# Editing a nanobody against the toxin RelE

The target was the bacterial addiction module toxin RelE: MNYSILSTEKFDKLLKRLARKHPSIKSDLTALLTSLQTDPTQGASLGRNCYKVRLAIKSKAKGKSGGARVITHLHISETTVILLTIYDKAEKEDLTPNELEELLAALAL

The starting nanobody, numbered sequentially along its chain: QVQLQESGGGLVQAGGSLRLSCAASGRTFDVKYMGWFRQAPGKEREFVAAIKLSWDLPNYADSVKGRFTISRDNAKNTVYLQMNSLKPEDTAVYYCAASTRPYSLNRYAYWGQGTQVTVSS

Predicted structure:
């Protein structure tokens, strides 16, 4: 069973900004999304059916820890993964618990 | 407010390919998704594929994944469905649909008139 992939407007805006800096990021993301459809629980669990998933950025070329992070929310009853946010690891170390709560609250309405 | 016009349907042999197009006009600013549904005689309309217009995020029904590709023209309000490796069970009227809802792939307010696709064995 394949999960549908949806995204928030926050995710879309952040992706657009990152794509200007990292030309390969949309292609890199496509590969991850294919994997998420069959393995929706991948990554580090953040609780609340949310996961932190690593995204390698091929256009960065060198660093290992230089990837991006994608935060997902798994909606099991709708067979859906929602892409909540994305950040460049070089610009942001981690997501705070308050930030996660804010992202989830935005989904409610 | 949104008008949708499909084209590209026709008769094709099994294993063949067709490309459907759907042009959107009118008040298209609020459209979040465009997609394709199909309906075979005596069956309910079923989801085929959709694309999120903000960054071209696609979703596909399991029955067509790997064979069909949804895409759009960056400069136009037009989406395409490339249908490869067609099978007789793909025979249906294909409808273009548009939605202003950001978090649902199954609630569409605007529909085209449909285009017939017939796949012969």
């Amino acid at each position: 069973m394949n999960y549908s992939i949806l995204s928030t407007e926050k995710f879309d805006k952040l992706l657009k900004r990152l794509a200007r800096k990292h030309p390969s990021i949309k292609s890199d993301l496509t590969a991850l999304l294919t994997s998420l459809q069959t393995d929706p629980t991948q990554g580090a669990s953040l609780g609340r059916n949310c996961y932190k998933v690593r995204l390698a950025i091929k256009s960065k070329a060198k660093g290992k820890s230089g990837g991006a992070r994608v935060i997902t929310h798994l909606h099991i009853s709708e067979t859906t993964v929602i892409l909540l946010t994305i950040y460049d690891k070089a610009e942001k170390e981690d997501l705070t618990p308050n930030e996660l709560e804010e992202l989830l609250a935005a989904l409610a309405l | 407010q949104v008008q949708l016009q499909e084209s590209g349907g026709g008769l094709v042999q099994a294993g063949g390919s067709l490309r459907l197009s759907c042009a959107a006009s009118g008040r298209t600013f609020d459209v979040k998704y465009m997609g394709w549904f199909r309906q075979a005689p005596g069956k309910e309309r079923e989801f085929v594929a959709a694309i999120k217009l903000s960054w071209d995020l696609p979703n596909y029904a399991d029955s067509v994944k790997g064979r069909f590709t949804i895409s759009r023209d960056n400069a136009k309000n037009t989406v395409y469905l490339q249908m490869n490796s067609l099978k007789p069970e793909d025979t249906a009227v294909y409808y273009c649909a548009a939605s202003t809802r950001p978090y649902s792939l199954n609630r569409y307010a605007y529909w085209g008139q449909g285009t017939q696709v017939t796949v012969s064995s």

None of these binders was made or tested, so every structure and binding effect here is a prediction.

## Round 1: L57->Y and Y103->L

With L57->Y and Y103->L, predicted binding was enhanced. In the binder's CDR2, L57 had rested against target I5 and L6, whereas the longer tyrosine kept I5 and reached L33 on a helix. In CDR3, Y103 had leaned on target T8, and leucine instead brushed L6, S7, T8, I82 and L107. Both new side chains plausibly suited these partly greasy surfaces, though neither was tried alone. The pair was carried forward.

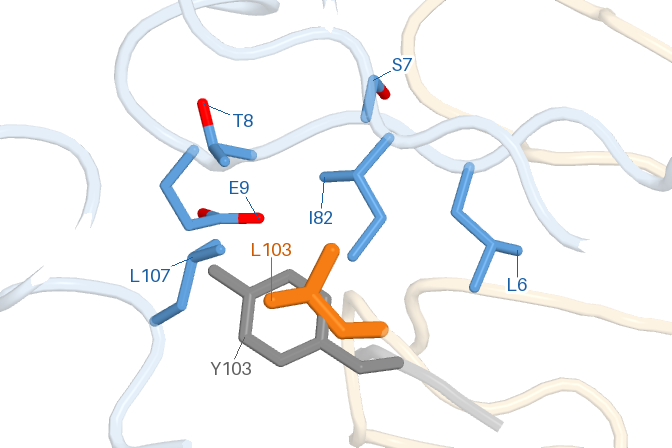
Y103->L near target L6, T8, I82 and L107, with the old side chain gray, the new one orange and target residues blue. The close-ups each come from a single predicted structure, whose polar contacts are dashed; only those that persist from model to model count as bonds in the text.

## Round 2: S54->P and Y57->V

Engineering in S54->P and Y57->V gave the target a far looser predicted partner than the best design so far. The complex could not be modelled reliably. S54, in CDR2, had hydrogen-bonded to target D12, which proline's side chain cannot do, and valine is much shorter than the tyrosine that spanned I5 and L33. Either change could have been responsible.

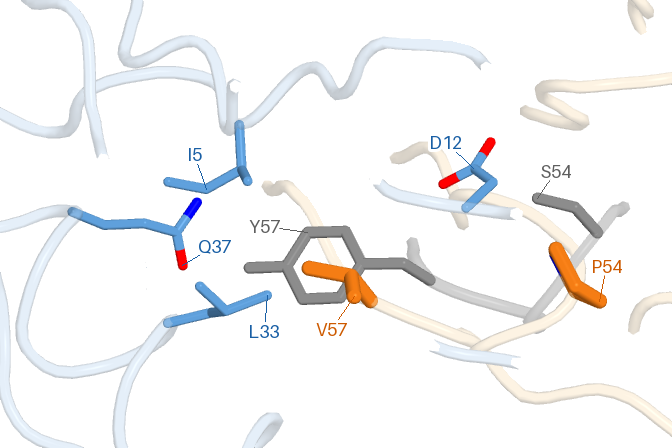
Y57->V and S54->P with target I5, D12, L33 and Q37.

## Round 3: S54->P and L103->A

In silico, S54->P with L103->A lowered affinity sharply, again leaving no trustworthy binding geometry. Alanine cut back the side chain that had grazed target I82 and L107. Proline was common to both unsettled complexes, which casts suspicion on losing the serine's bond to D12 or stiffening CDR2, without proving either.

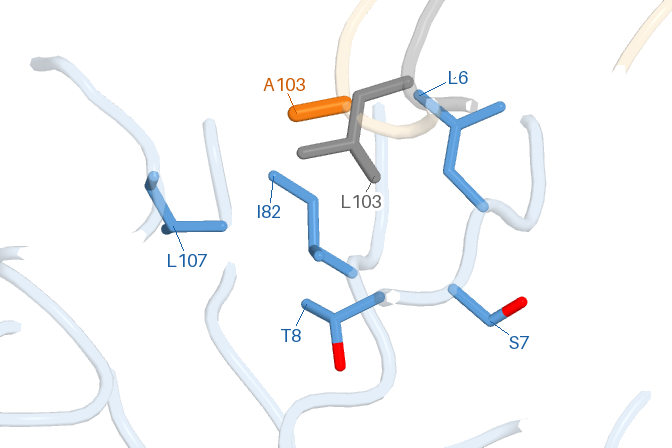
L103->A beside target L6, S7, T8, I82 and L107.

## Round 4: K52->R and L103->G

Under K52->R and L103->G, predicted affinity went down. The CDR2 lysine had formed a salt bridge with target D12 and hydrogen-bonded to both the side chain and backbone of S7. Arginine preserved the bridge and the side-chain bond but missed the backbone. Glycine at 103 retained only a faint touch on target L6, so both edits gave something up.

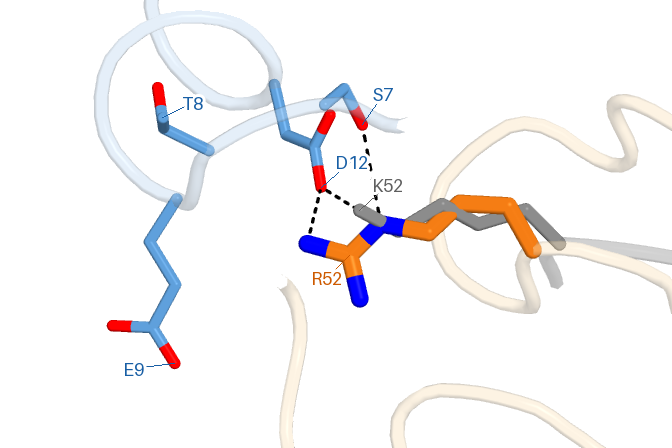
K52->R with target S7, T8, E9 and D12.

## Round 5: L103->V

Next came L103->V alone, and the predicted call was reduced binding. Valine settled against target T8 and I82, whereas leucine had spread light contacts over a wider patch. Leucine's reach may have mattered, but the contacts gave no clear explanation, since valine's looked firmer.

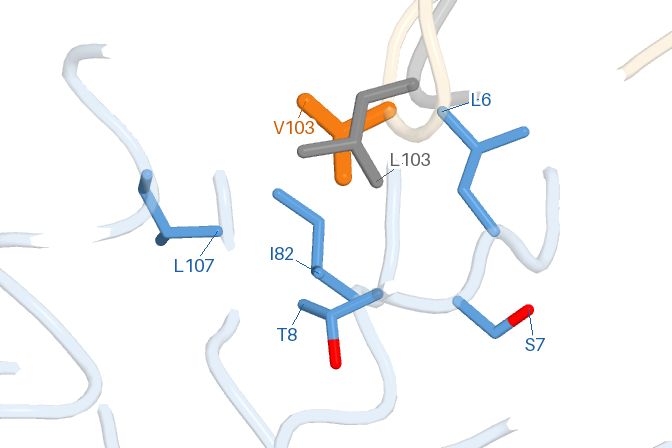
L103->V among target L6, S7, T8, I82 and L107.

## Round 6: Y33->M and M34->I

The mutant carrying Y33->M and M34->I showed enhanced binding in the prediction. Binder Y33, in CDR1, had lain against target L6, which methionine only skimmed. Neither residue at 34 held a lasting contact with the target. These contacts did not account for the gain, but both edits joined the best design so far.

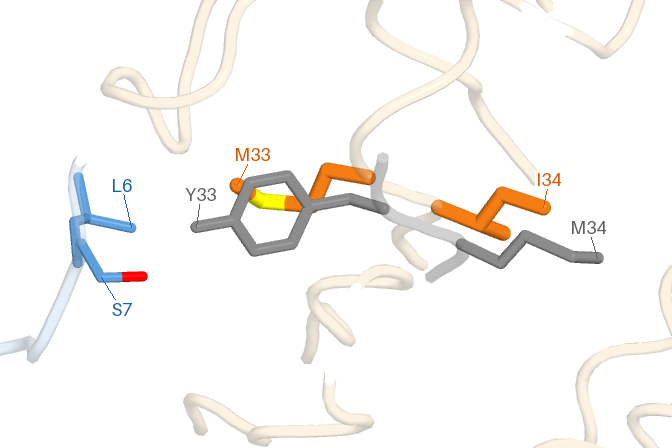
Y33->M and M34->I near target L6 and S7.

## Round 7: L103->G

With L103->G engineered in by itself, the target was predicted to find a much looser partner. In the updated design, leucine sat against target S7 and T8, while glycine merely grazed L6 and I82. New contacts from binder K52 to S7 and binder W55 to L83 did not compensate. Removing the side chain probably uncovered this patch and made CDR3 floppier.

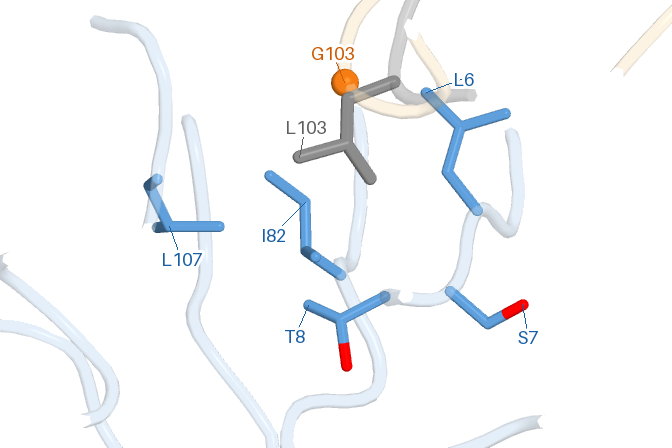
L103->G with target L6, S7, T8, I82 and L107.

## Round 8: K52->H

In silico, K52->H lowered affinity. Histidine kept the hydrogen bonds to target S7 but lost the salt bridge to D12, as expected for a shorter, mostly neutral side chain. Binder L103 also slipped off S7 and T8, although W55 picked up target L83 and R101 reached target L109. Together with round 4, this suggested that lysine's value lay in serving both D12 and the S7 backbone.

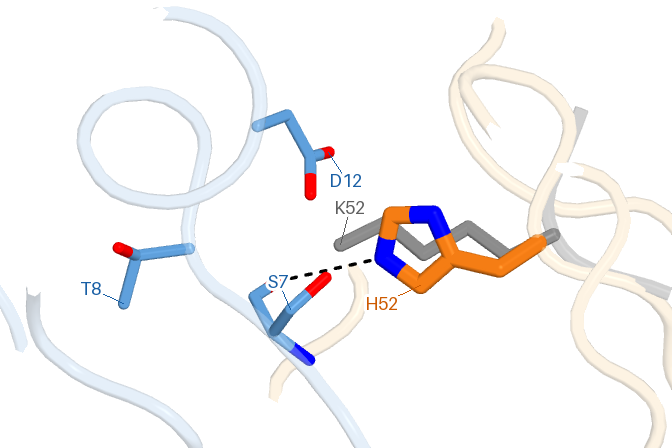
K52->H beside target S7, T8 and D12.

## Round 9: Y57->L and N59->Y

Under Y57->L and N59->Y, computed affinity fell steeply. By this stage binder Y57 was hydrogen-bonding to target Q37 as well as covering I5 and L33, and leucine kept only L33. At 59, also in CDR2, tyrosine preserved asparagine's bond to the I5 backbone but traded contact with S4 for L6. The lost contacts at 57 and the extra bulk at 59 could each have contributed.

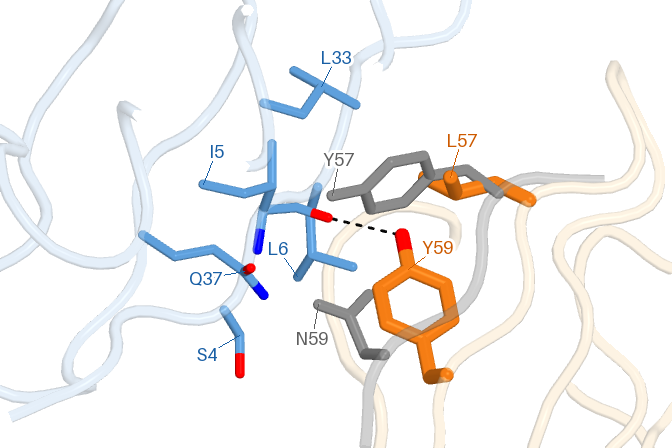
N59->Y and Y57->L with target S4, I5, L6, L33 and Q37.

## Round 10: S104->G

For S104->G, the predicted call was greatly reduced binding. This CDR3 serine had only brushed target L6, and glycine made no consistent contact. Neighbouring L103 moved from target T8 to L6, and W55 gained L83. So small a direct loss hardly explains the result, which hints that serine helped hold the loop's shape.

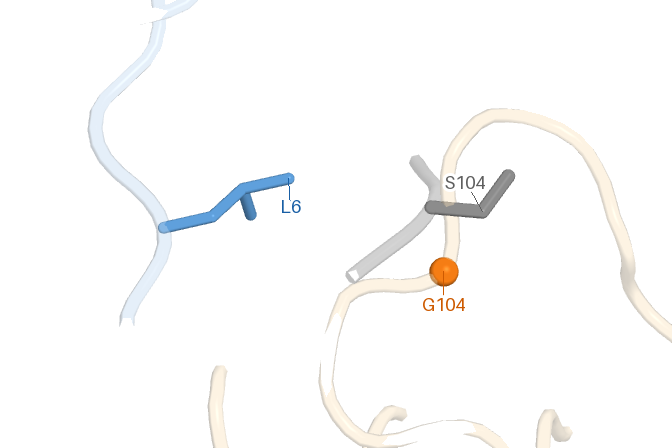
S104->G near target L6.

## Round 11: N59->S and L105->N

In the N59->S and L105->N mutant, modelled binding was greatly diminished. Serine, apparently too short, lost asparagine's contact with target S4 and its bond to the I5 backbone. In CDR3, L105 had nestled against target L6, but polar asparagine only skimmed S4, L6 and T80. Binder L103 again drifted from T8 to L6. Both edits eroded contact with the same target strand, and their effects could not be separated.

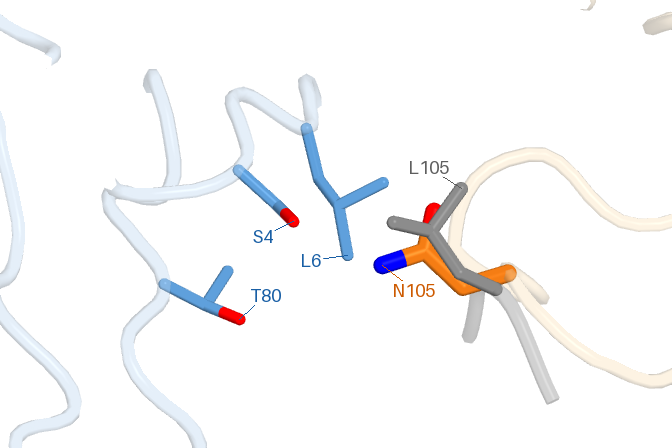
L105->N beside target S4, L6 and T80.

## Round 12: M33->Y

Engineering in M33->Y gave the target a tighter predicted partner. Tyrosine touched target L6 only lightly, as methionine had, so the contacts offered no reason. The edit was kept, leaving M34->I as the only difference from the round 1 design. That pointed to I34 as the useful part of round 6, perhaps because this typically inward-facing position supports CDR1.

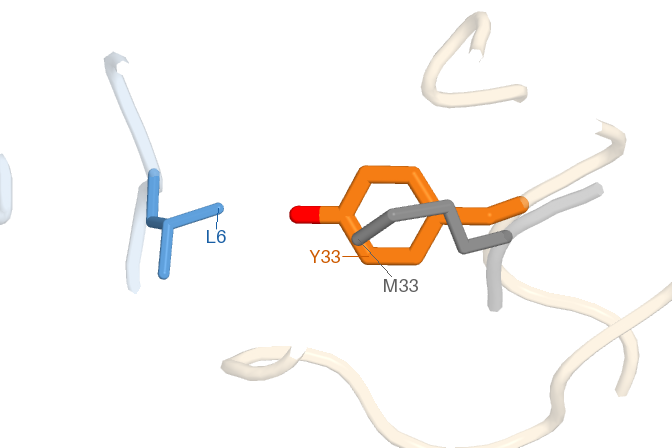
M33->Y next to target L6.

## Round 13: Y57->D

In silico, Y57->D lowered affinity drastically, and no dependable arrangement of the complex emerged. Tyrosine had offered a ring to target I5 and L33 and a hydrogen bond to Q37. Aspartate is short and charged, so it probably could neither span that site nor sit comfortably against its hydrophobic residues.

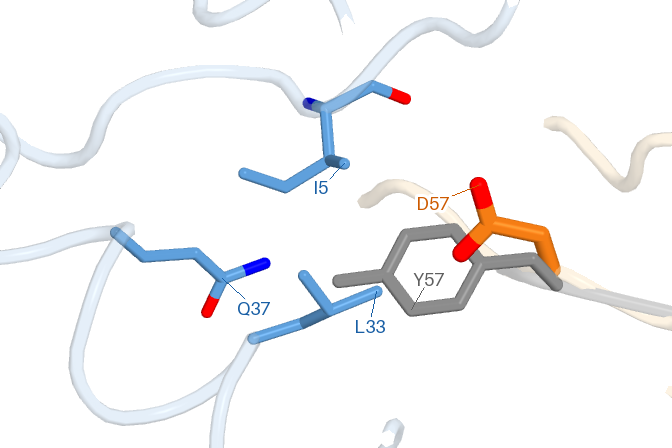
Y57->D, laid onto the earlier design's pose, with target I5, L33 and Q37.

## Round 14: W55->R

Under W55->R, predicted affinity plunged, and the binder's placement became uncertain. This CDR2 tryptophan had filled a hydrophobic pocket lined by target F11, L15, L29, L33 and L83, while hydrogen-bonding to S7 and D12. Arginine can donate hydrogen bonds too, but it lacks the broad aromatic face, and burying its charge there would likely be costly.

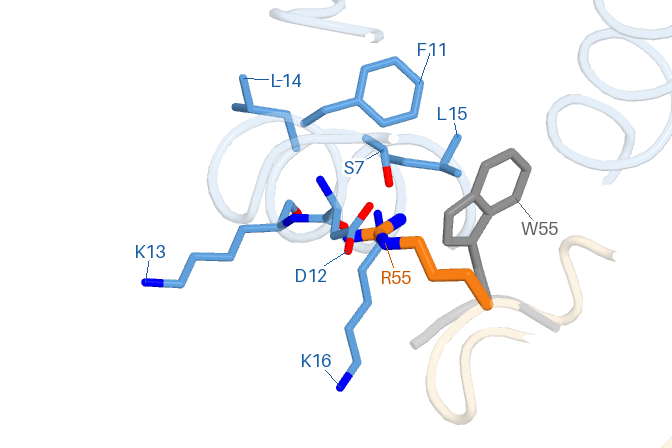
W55->R, laid onto the earlier design's pose, near target S7, F11, D12 and L15.

## Round 15: Y33->Q and L105->K

For Y33->Q with L105->K, the predicted call was much weaker binding. Glutamine grazed target L6 much as tyrosine had. Lysine left L6 to lie against S4 and hydrogen-bond to the backbone of target E78 and T79. Binder K52 gained contact with S7, while Y57 lost its bond to Q37. The new polar bonds may have been poor payment for uncovering L6, though glutamine could share the blame.

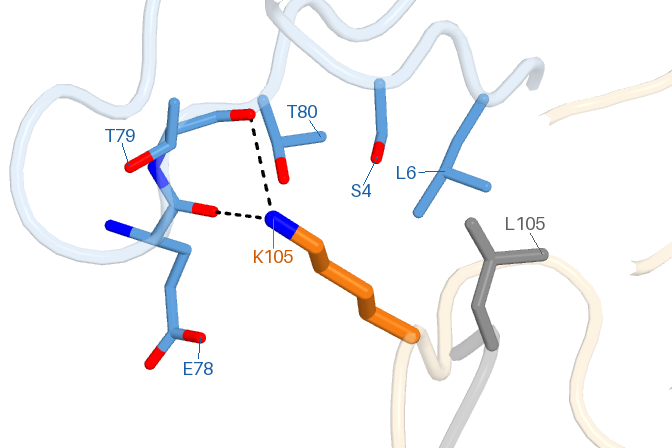
L105->K with target S4, L6, E78, T79 and T80.

## Round 16: L105->M

The L105->M mutant had diminished predicted binding. Methionine still rested against target L6, but binder Y57 lost its hydrogen bond to Q37. Branched leucine may have seated the binder more precisely than flexible methionine, so being hydrophobic was apparently not enough.

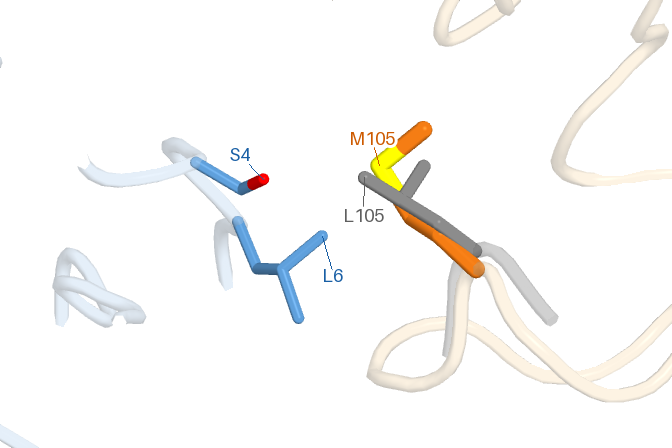
L105->M beside target S4 and L6.

## What this target wants from a binder

The best design overall came from round 12. It carried M34->I, L57->Y and Y103->L, and was predicted to bind far better than the start, with a confidently modelled interface.

Its sequence: QVQLQESGGGLVQAGGSLRLSCAASGRTFDVKYIGWFRQAPGKEREFVAAIKLSWDYPNYADSVKGRFTISRDNAKNTVYLQMNSLKPEDTAVYYCAASTRPLSLNRYAYWGQGTQVTVSS

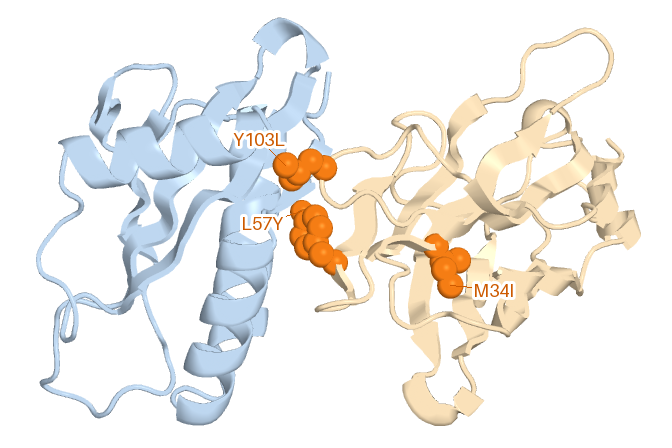
The final complex, with the target pale blue, the binder pale orange and side chains that differ from the start as orange spheres.

The predictions favor an interface centred on CDR2. They want tryptophan at binder position 55 for the pocket around target F11, L15 and L29, and tyrosine at 57 to cover I5 and L33 while bonding to Q37. Around these rings, binder K52 links target S7 and D12, S54 bonds to D12, and N59 holds the I5 backbone, though 54 and 59 were only changed alongside other edits.

In CDR3, the predictions favor leucines at 103 and 105, against target T8 and L6, with serine between them. In CDR1 they favor Y33 and I34, for reasons the contacts left open. Binder K32, D62, K65 and P102 met target E9, N2, Q37 and E9 respectively, but were never varied.

The changes to avoid, by these predictions, are charged residues at 55 or 57, glycine at 103 or 104, and probably proline at 54 or polar residues at 105. Even the modest swaps K52->H, L103->V and L105->M cost predicted affinity, so side-chain shape seems to matter here along with chemistry.